A tryptophan on a helix rich in glutamates is the landmark of this site on TsaE, a gammaproteobacterial tRNA threonylcarbamoyladenosine biosynthesis protein. Binding was never measured; every structure and outcome here came from computational prediction.

Target sequence: MKSILVNDEEQMYQFAKEYAQQLKPGQIIYLYGDLGAGKTTFVKGILKALGYTGNVKSPTYTLVESYEFDKFDIYHFDLYRLADPEELEWIGARDYFNQKDICFIEWPEKGKGFLPLNTTKVHIKYLAQGRQVDFY

Starting 88-residue minibinder: SKRSARRAVMKIFNEIYTAIRQAIHNAKKAVRKAFGVDDDDDDDDDDDEGGPPEHRAIIRFLNELFKRQSLALLKLRNKALARVDKLQ

Predicted starting complex, target first:
Amino acid sequence: MKSILVNDEEQMYQFAKEYAQQLKPGQIIYLYGDLGAGKTTFVKGILKALGYTGNVKSPTYTLVESYEFDKFDIYHFDLYRLADPEELEWIGARDYFNQKDICFIEWPEKGKGFLPLNTTKVHIKYLAQGRQVDFY
Amino acid sequence: SKRSARRAVMKIFNEIYTAIRQAIHNAKKAVRKAFGVDDDDDDDDDDDEGGPPEHRAIIRFLNELFKRQSLALLKLRNKALARVDKLQ
């Protein structure tokens, strides 16, 4: 387990840039943290570091947003508003979990029983000043 | 390319799924207002357990409709993906 301190949005983007350099094909990343902790900001930083220049939409209402890159796609899920974990079956979620494309999943506990088990994790915690980011 | 075609299919069907999800959410919200159940318009996973029997029956119908339409849409998406996967 590795940990860093992040004091503002710019430092979150810098961490995301470094994290993006270590992404592997088919990697599934669970994002933990309370509302406003920085999960979506982290994903925006990842996309920016990989050269995405379009509008980054929060997937809170759409459940998943997709981002196209030369060799793979990135899928960004937000399961906060998931009414039933079975919805993951209804959207064909297994087709996003493959050996090539990369998935970032906010609020993975909402999809328990319908998500992959072999994941890496990023946990963003509030501190008195800034955030602590644990990643494993 | 095959990858580009797959992505387009998945994106279009997710947009349709989202529209269905929103329409069902809005219908449930309107039903709650009509029965005076509450002003809380958050997603409520146990929303078919509150209010009078008529309200609960309508909410259960909308939940079943959402599931049935979503599964039908998924079958169509999977057929489209299978056709894409057979391209040379």
């Amino acid at each position: 387990m590795k940990s860093i301190l992040v004091n503002d949005e710019e430092q979150m983007y810098q961490f995301a840039k470094e994290y993006a350099q270590q992404l592997k094909p088919g990697q599934i990343i669970y994002l933990y943290g309370d509302l406003g902790a920085g999960k979506t900001t982290f994903v925006k930083g990842i996309l920016k570091a990989l050269g995405y220049t379009g509008n980054v939409k929060s997937p809170t209402y759409t459940l998943v947003e997709s981002y196209e890159f030369d060799k793979f796609d990135i899928y960004h899920f937000d399961l906060y508003r998931l009414a039933d974990p079975e919805e993951l079956e209804w959207i064909g979620a297994r087709d996003y979990f493959n050996q090539k494309d990369i998935c970032f999943i906010e609020w993975p506990e909402k999809g328990k029983g319908f998500l992959p088990l072999n994941t890496t994790k990023v946990h963003i915690k509030y501190l008195a000043q800034g955030r602590q980011v644990d990643f494993y | 390319s095959k990858r580009s075609a797959r992505r387009a299919v998945m994106k279009i069907f997710n947009e349709i799924y989202t529209a269905i999800r929103q329409a069902i959410h809005n219908a449930k919200k309107a039903v709650r207002k009509a029965f005076g159940v509450d002003d809380d318009d958050d997603d409520d996973d146990d929303d078919d357990e509150g209010g009078p029997p008529e309200h609960r029956a309508i909410i259960r119908f909308l939940n079943e409709l959402f599931k049935r339409q979503s599964l039908a849409l998924l079958k169509l998406r999977n057929k489209a993906l299978a056709r894409v996967d057979k391209l040379q």

The binder presented two helices and an acidic loop. Throughout, mutated residues are the binder's, and their contact partners are the target's.

## Candidate 1

R3M/D45L/L71Y altered all three segments. Arg3, on helix 1, had paired with target Asp73 and hydrogen-bonded to nearby backbone; loop Asp45 had touched Ala83, and Leu71, on helix 2, Trp90. Versus the start, this variant was predicted to bind far more weakly. Tyr71 gained hydrogen bonds, but Leu45 lost contact and Met3 only grazed Lys100, suggesting that arginine's polar network mattered more.

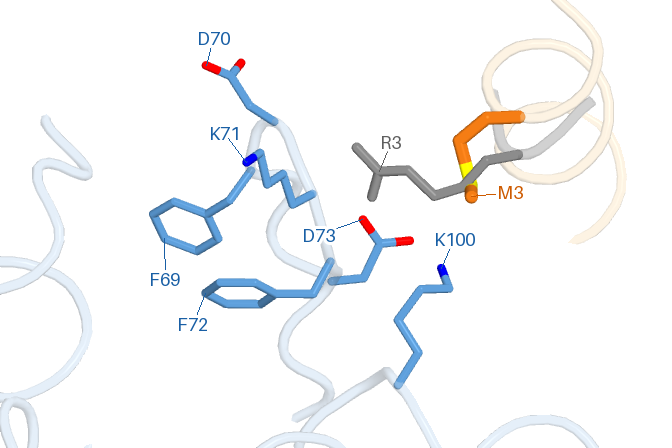
R3M near target Phe69, Asp70 and Asp73, with the old side chain gray, the new orange and target residues blue. In every panel, a dashed line is a polar contact in that particular model; some don't hold up in repeat predictions, and the text doesn't count them.

## Candidate 2

N14H/K67R/S70G changed Asn14, on helix 1, which had bonded to target Val64's backbone, and two helix 2 residues against Trp90. The prediction improved on the start, and these mutations were kept. His14 bonded to Thr62's backbone and rested on Val64. Gly70 scarcely met Trp90, perhaps letting the helices settle closer, since binder Tyr17 now reached that ring.

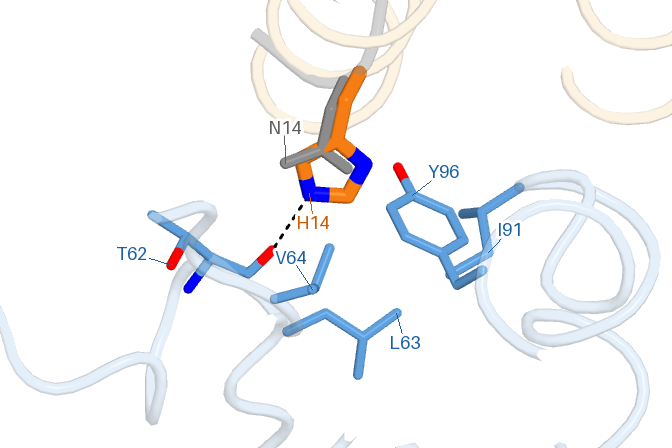
N14H near target Thr62 and Val64.

## Candidate 3

R7Q/F66N/N78G replaced Arg7, salt-bridged from helix 1 to target Glu68 and Asp73; Phe66, lying against Glu87 and Trp90; and peripheral Asn78. Carrying these, the binder had a weaker modelled interaction than the best design so far. Gln7 and Asn66 made only glancing contacts, so lost charge pairing and lost aromatic packing were both plausible causes.

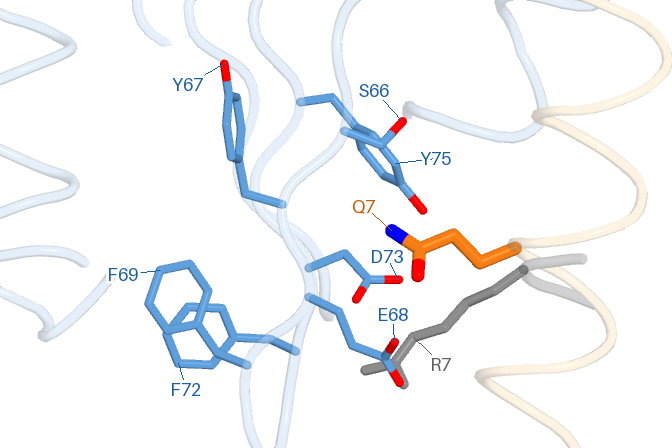
R7Q near target Glu68 and Asp73.

## Candidate 4

Y17F/D38P/D44P removed the Tyr17 hydroxyl that bonded to target Glu87. In the loop, Asp44 had touched Arg81, while Asp38 had no steady partner. Versus the best design so far, predicted binding was about equal, and nothing was kept. Pro44 still met Arg81, and Phe17 lay against Leu63, Trp90 and Ile91, suggesting that the ring did most of the work.

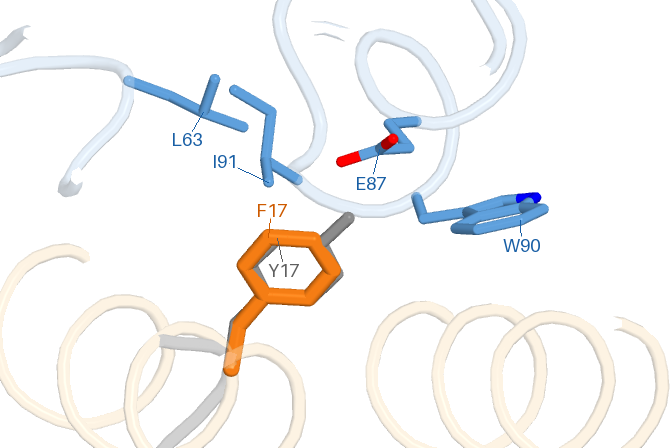
Y17F among target Leu63, Glu87, Trp90 and Ile91.

## Candidate 5

R7Y/M10K/Y17N changed helix 1's contacts with target Glu68 and Asp73, Asp95 and Tyr96, and the Trp90 patch, respectively. The prediction fell below the best design so far. Tyr7 and Lys10 found new hydrogen bonds, but Asn17 only brushed Ile91. Those bonds apparently could not replace salt bridges and a packed ring.

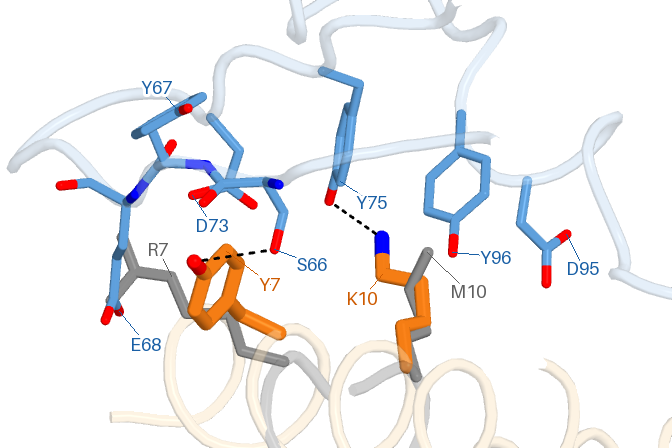
R7Y/M10K near target Glu68, Asp73, Tyr75 and Tyr96.

## Candidate 6

T18I/D44P/D45G replaced Thr18, on helix 1 against target Thr62, and two loop aspartates, of which only Asp44 held a contact, with Arg81. With these mutations, the computed interaction was stronger than that of the best design so far, and all were carried forward. Ile18 additionally reached Leu63, and Pro44 reached Ala83. Extra nonpolar packing may explain the gain, though no mutation was isolated.

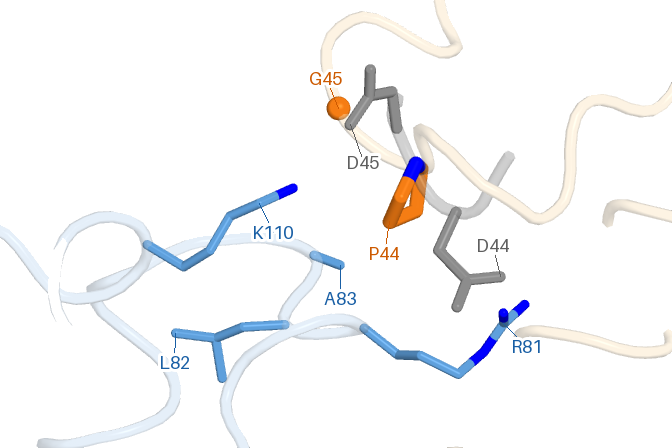
D44P/D45G near target Arg81 and Ala83.

## Candidate 7

R3Q/R21A/P44R removed Arg3 from target Asp73, Arg21 on helix 1 from Glu87 and Arg81's backbone, and Pro44 from Arg81 and Ala83. This variant was predicted to bind more weakly than the best design so far. Gln3 made little contact and Ala21 none. Arg44 picked up Glu87, but a salt bridge from a loop was probably insufficient compensation.

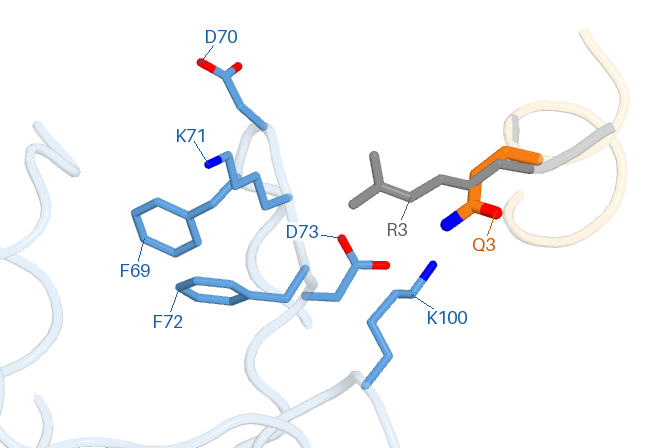
R3Q near target Asp73 and Lys100.

## Candidate 8

D41E/D42E/R67K preserved every charge. Loop Asp41 had paired with target Arg81, Asp42 had grazed Tyr80, and Arg67 had met Glu86 and Trp90. The prediction was roughly level with the best design so far, which stayed. Glu41 lost the pairing, but Lys67 kept both contacts, suggesting that either long, positive side chain served there.

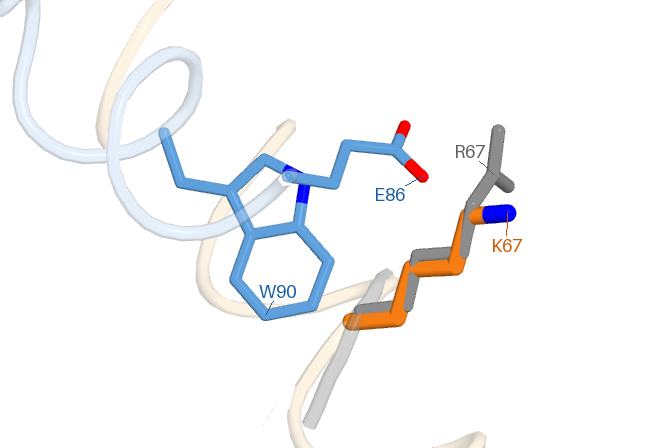
R67K beside target Glu86 and Trp90.

## Candidate 9

D42A/G45W/R67L changed two loop residues that skimmed target Tyr80 and Ala83, and the arginine paired with Glu86. So altered, the binder had a weaker predicted interaction than the best design so far. Trp45 touched Ala83, but binder Pro44 lost its packing, and Leu67 retained only Trp90. Loop crowding or the missing salt bridge could have been responsible.

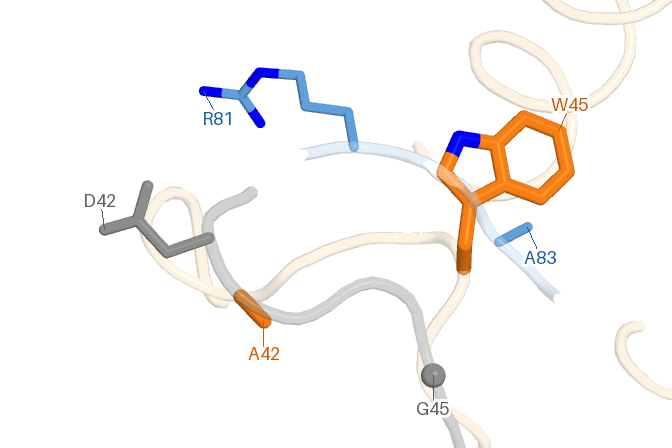
G45W/D42A near target Arg81 and Ala83, with the old binder laid onto the new pose.

## Candidate 10

L71Y/L74W/R77L reworked helix 2, where both leucines had lain against target Trp90 and Arg77 had held Asp95 and Gly92's backbone. Versus the best design so far, this was predicted to be a much weaker binder. Trp74 bonded to Glu89's backbone, but Tyr71 and Leu77 hardly engaged, and distant binder Arg3 lost its bonds to target backbone, suggesting a shifted pose.

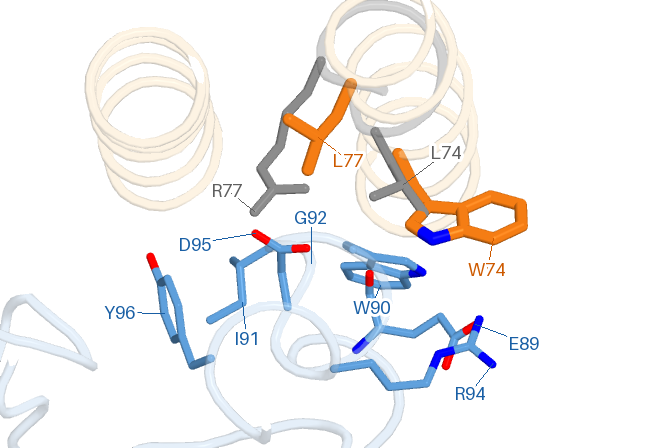
R77L/L74W near target Glu89, Trp90, Gly92 and Asp95.

## Candidate 11

P44D/F66Y/R77N altered contacts with target Arg81 and Ala83, Glu87 and Trp90, and Gly92 and Asp95, respectively. The computed result was worse than the best design so far. Tyr66 kept its packing and added a bond to Glu87, so the cost more likely lay with Asp44 and the short, neutral Asn77, both nearly detached.

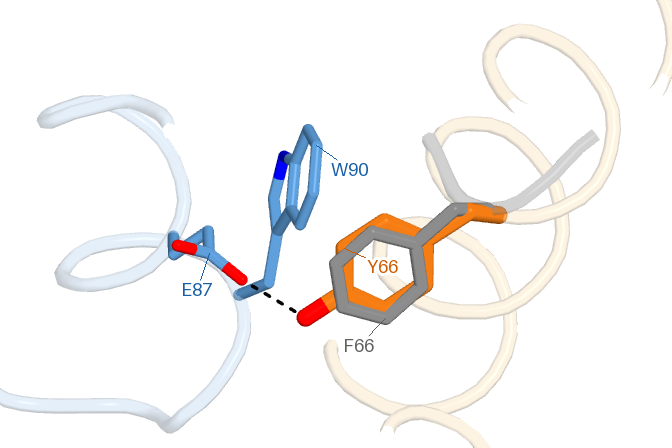
F66Y beside target Glu87 and Trp90.

## Candidate 12

R3K/D41P/G70Q replaced the partners of target Asp73 and Arg81, and the glycine facing Trp90. Carrying these, the binder had a far weaker modelled interaction than the best design so far. Lys3 kept the backbone bond to target Asp70 but lost Asp73, so charge alone seemed inadequate. Pro41 disengaged, and Gln70 pressed on Trp90, possibly wedging binder Tyr17, Arg21 and Phe66 out of their packing on Glu87.

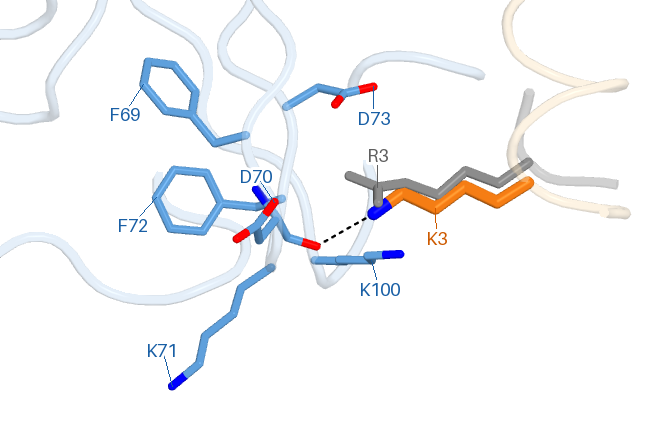
R3K near target Asp70, Asp73 and Lys100.

## Candidate 13

R3Y/R21K/L74T changed the arginines at target Asp73 and Glu87, and the leucine against Glu89 and Trp90. This variant was expected to bind less well than the best design so far. Tyr3 and Thr74 made scant contact. Lys21 kept the salt bridge but lost Leu63 and Arg81's backbone, probably because an amine cannot span partners as guanidinium can.

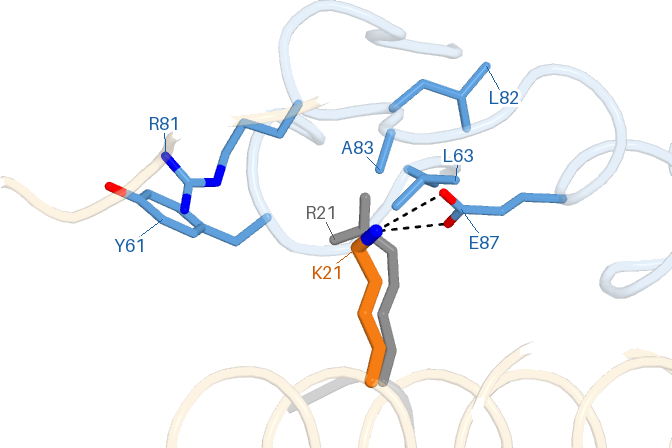
R21K near target Leu63, Arg81 and Glu87.

## Candidate 14

R7H/Y17I/G70K replaced the arginine bridging target Glu68 and Asp73, and two residues facing Trp90. The prediction fell far below the best design so far. The binder could not be placed reliably, so contacts could not explain the result.

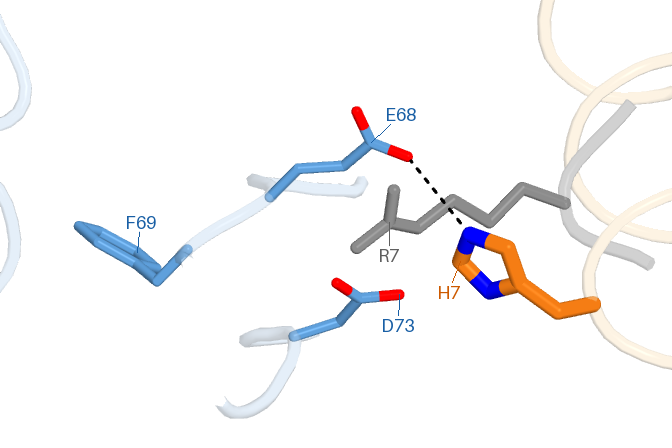
R7H with target Glu68, Phe69 and Asp73.

## Candidate 15

Y17F/D41E/D46A removed the hydroxyl bonded to target Glu87, lengthened Arg81's partner and trimmed an unengaged loop aspartate. The resulting binder's predicted interaction roughly matched that of the best design so far, which was retained. Glu41 kept its backbone bond to Arg81 and Phe17 kept the ring's packing, again suggesting a dispensable hydroxyl.

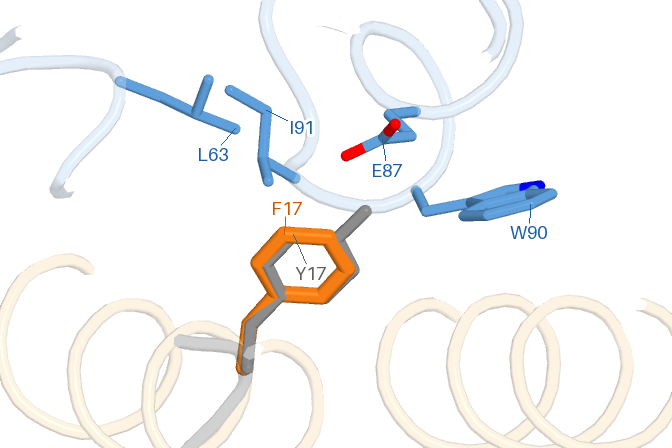
Y17F beside target Glu87, Trp90 and Ile91.

## Candidate 16

R7H/H25W/L74F changed the partner of target Glu68 and Asp73, a free helix 1 histidine, and a leucine against Glu89 and Trp90. Versus the best design so far, predicted binding was weaker. Phe74 added Gly92, and Trp25 found no partner. His7 offered hydrogen bonds in place of salt bridges, the likeliest cost.

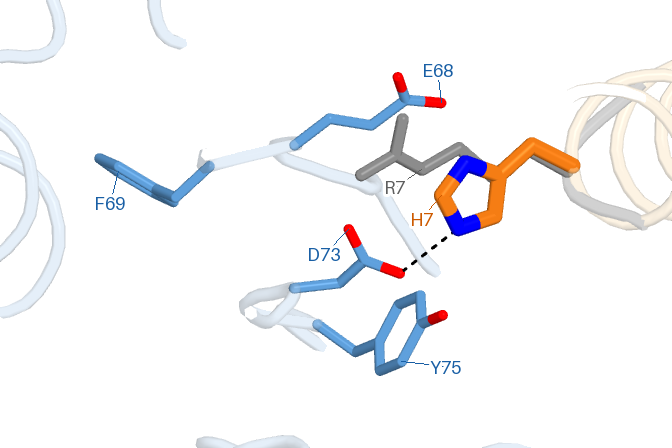
R7H near target Glu68 and Asp73.

## Candidate 17

R3A/P44A/R77Y replaced the arginines paired with target Asp73 and Asp95, and the proline against Arg81 and Ala83. The prediction was worse than for the best design so far. Neither alanine held a contact, and Tyr77 hydrogen-bonded to Asp95 without a countercharge. Any of these losses could have contributed.

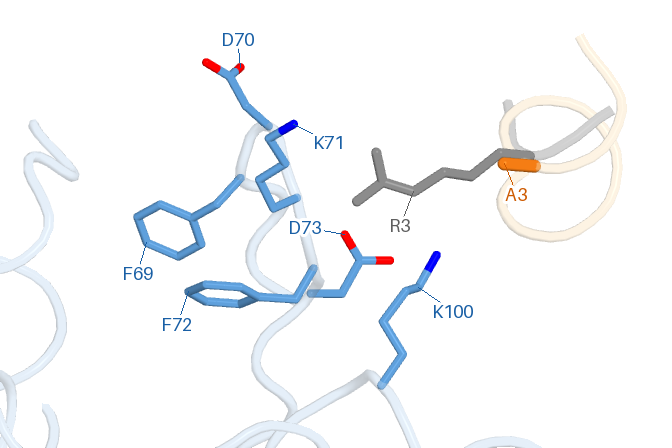
R3A near target Phe72 and Asp73.

## Candidate 18

R7E/Y17W/I18L reversed the charge facing target Glu68 and Asp73, enlarged the ring against Trp90, and reshaped the contact with Thr62 and Leu63. Carrying these, the binder had a much weaker computed interaction than the best design so far. Glu7 sat beside two acids and was presumably repelled; Trp17 also lost Trp90, and Leu18 lost Leu63.

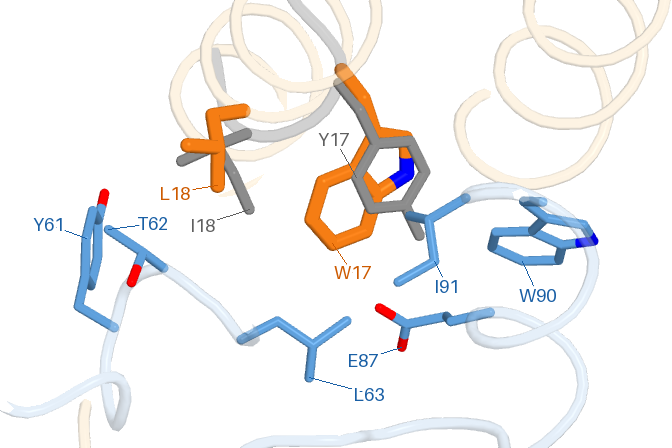
Y17W/I18L near target Thr62, Leu63, Glu87 and Trp90.

## Candidate 19

R6N/D42F/R77Q changed two residues that grazed target Asp95 and Tyr80, and the arginine holding Gly92 and Asp95. This variant was predicted to bind more weakly than the best design so far. Asn6 and Phe42 had no steady partners, and Gln77 barely reached the target, pointing to the lost salt bridge as a likely cause.

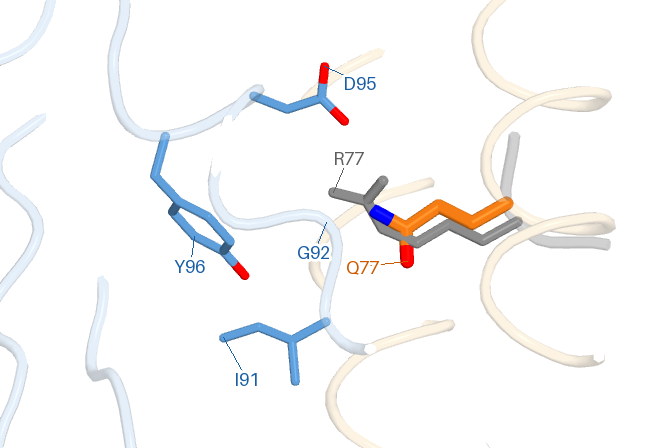
R77Q near target Gly92 and Asp95.

## What the predictions favored

The best design overall was candidate 6, carrying N14H/T18I/D44P/D45G/K67R/S70G: SKRSARRAVMKIFHEIYIAIRQAIHNAKKAVRKAFGVDDDDDDPGDDDEGGPPEHRAIIRFLNELFRRQGLALLKLRNKALARVDKLQ

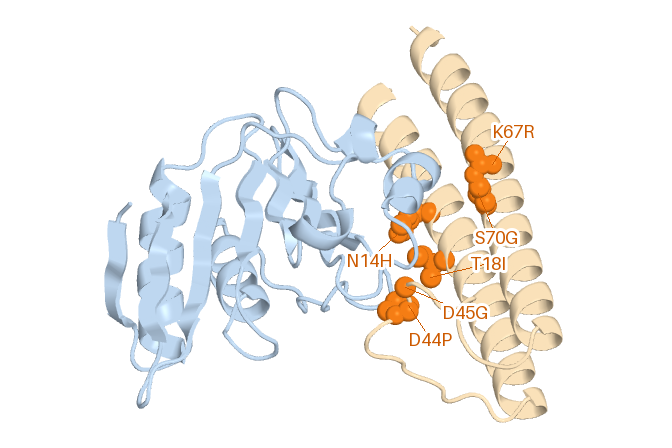
The final complex, with the target pale blue, the binder pale orange and side chains that differ from the start as orange spheres.

The predictions favored nonpolar packing around target Trp90, Ile91 and Leu63. On the binder, that meant tyrosine or phenylalanine at 17, isoleucine at 18, an aromatic ring at 66 and leucines at 71 and 74, accompanied by histidine at 14, proline at 44 and glycine at 70.

Around this core, they favored binder arginines at 3, 7, 21 and 77, pairing with target Asp73, Glu68, Glu87 and Asp95 and often with backbone carbonyls. Arginine or lysine at 67 suited target Glu86.

Because mutations came in groups, individual roles remain inferences. Still, every candidate that replaced one of those four arginines was predicted to be worse, even with lysine or new hydrogen bonds. The predictions also argued against an acid at binder position 7, a long side chain at 70, and removing or enlarging the ring at 17.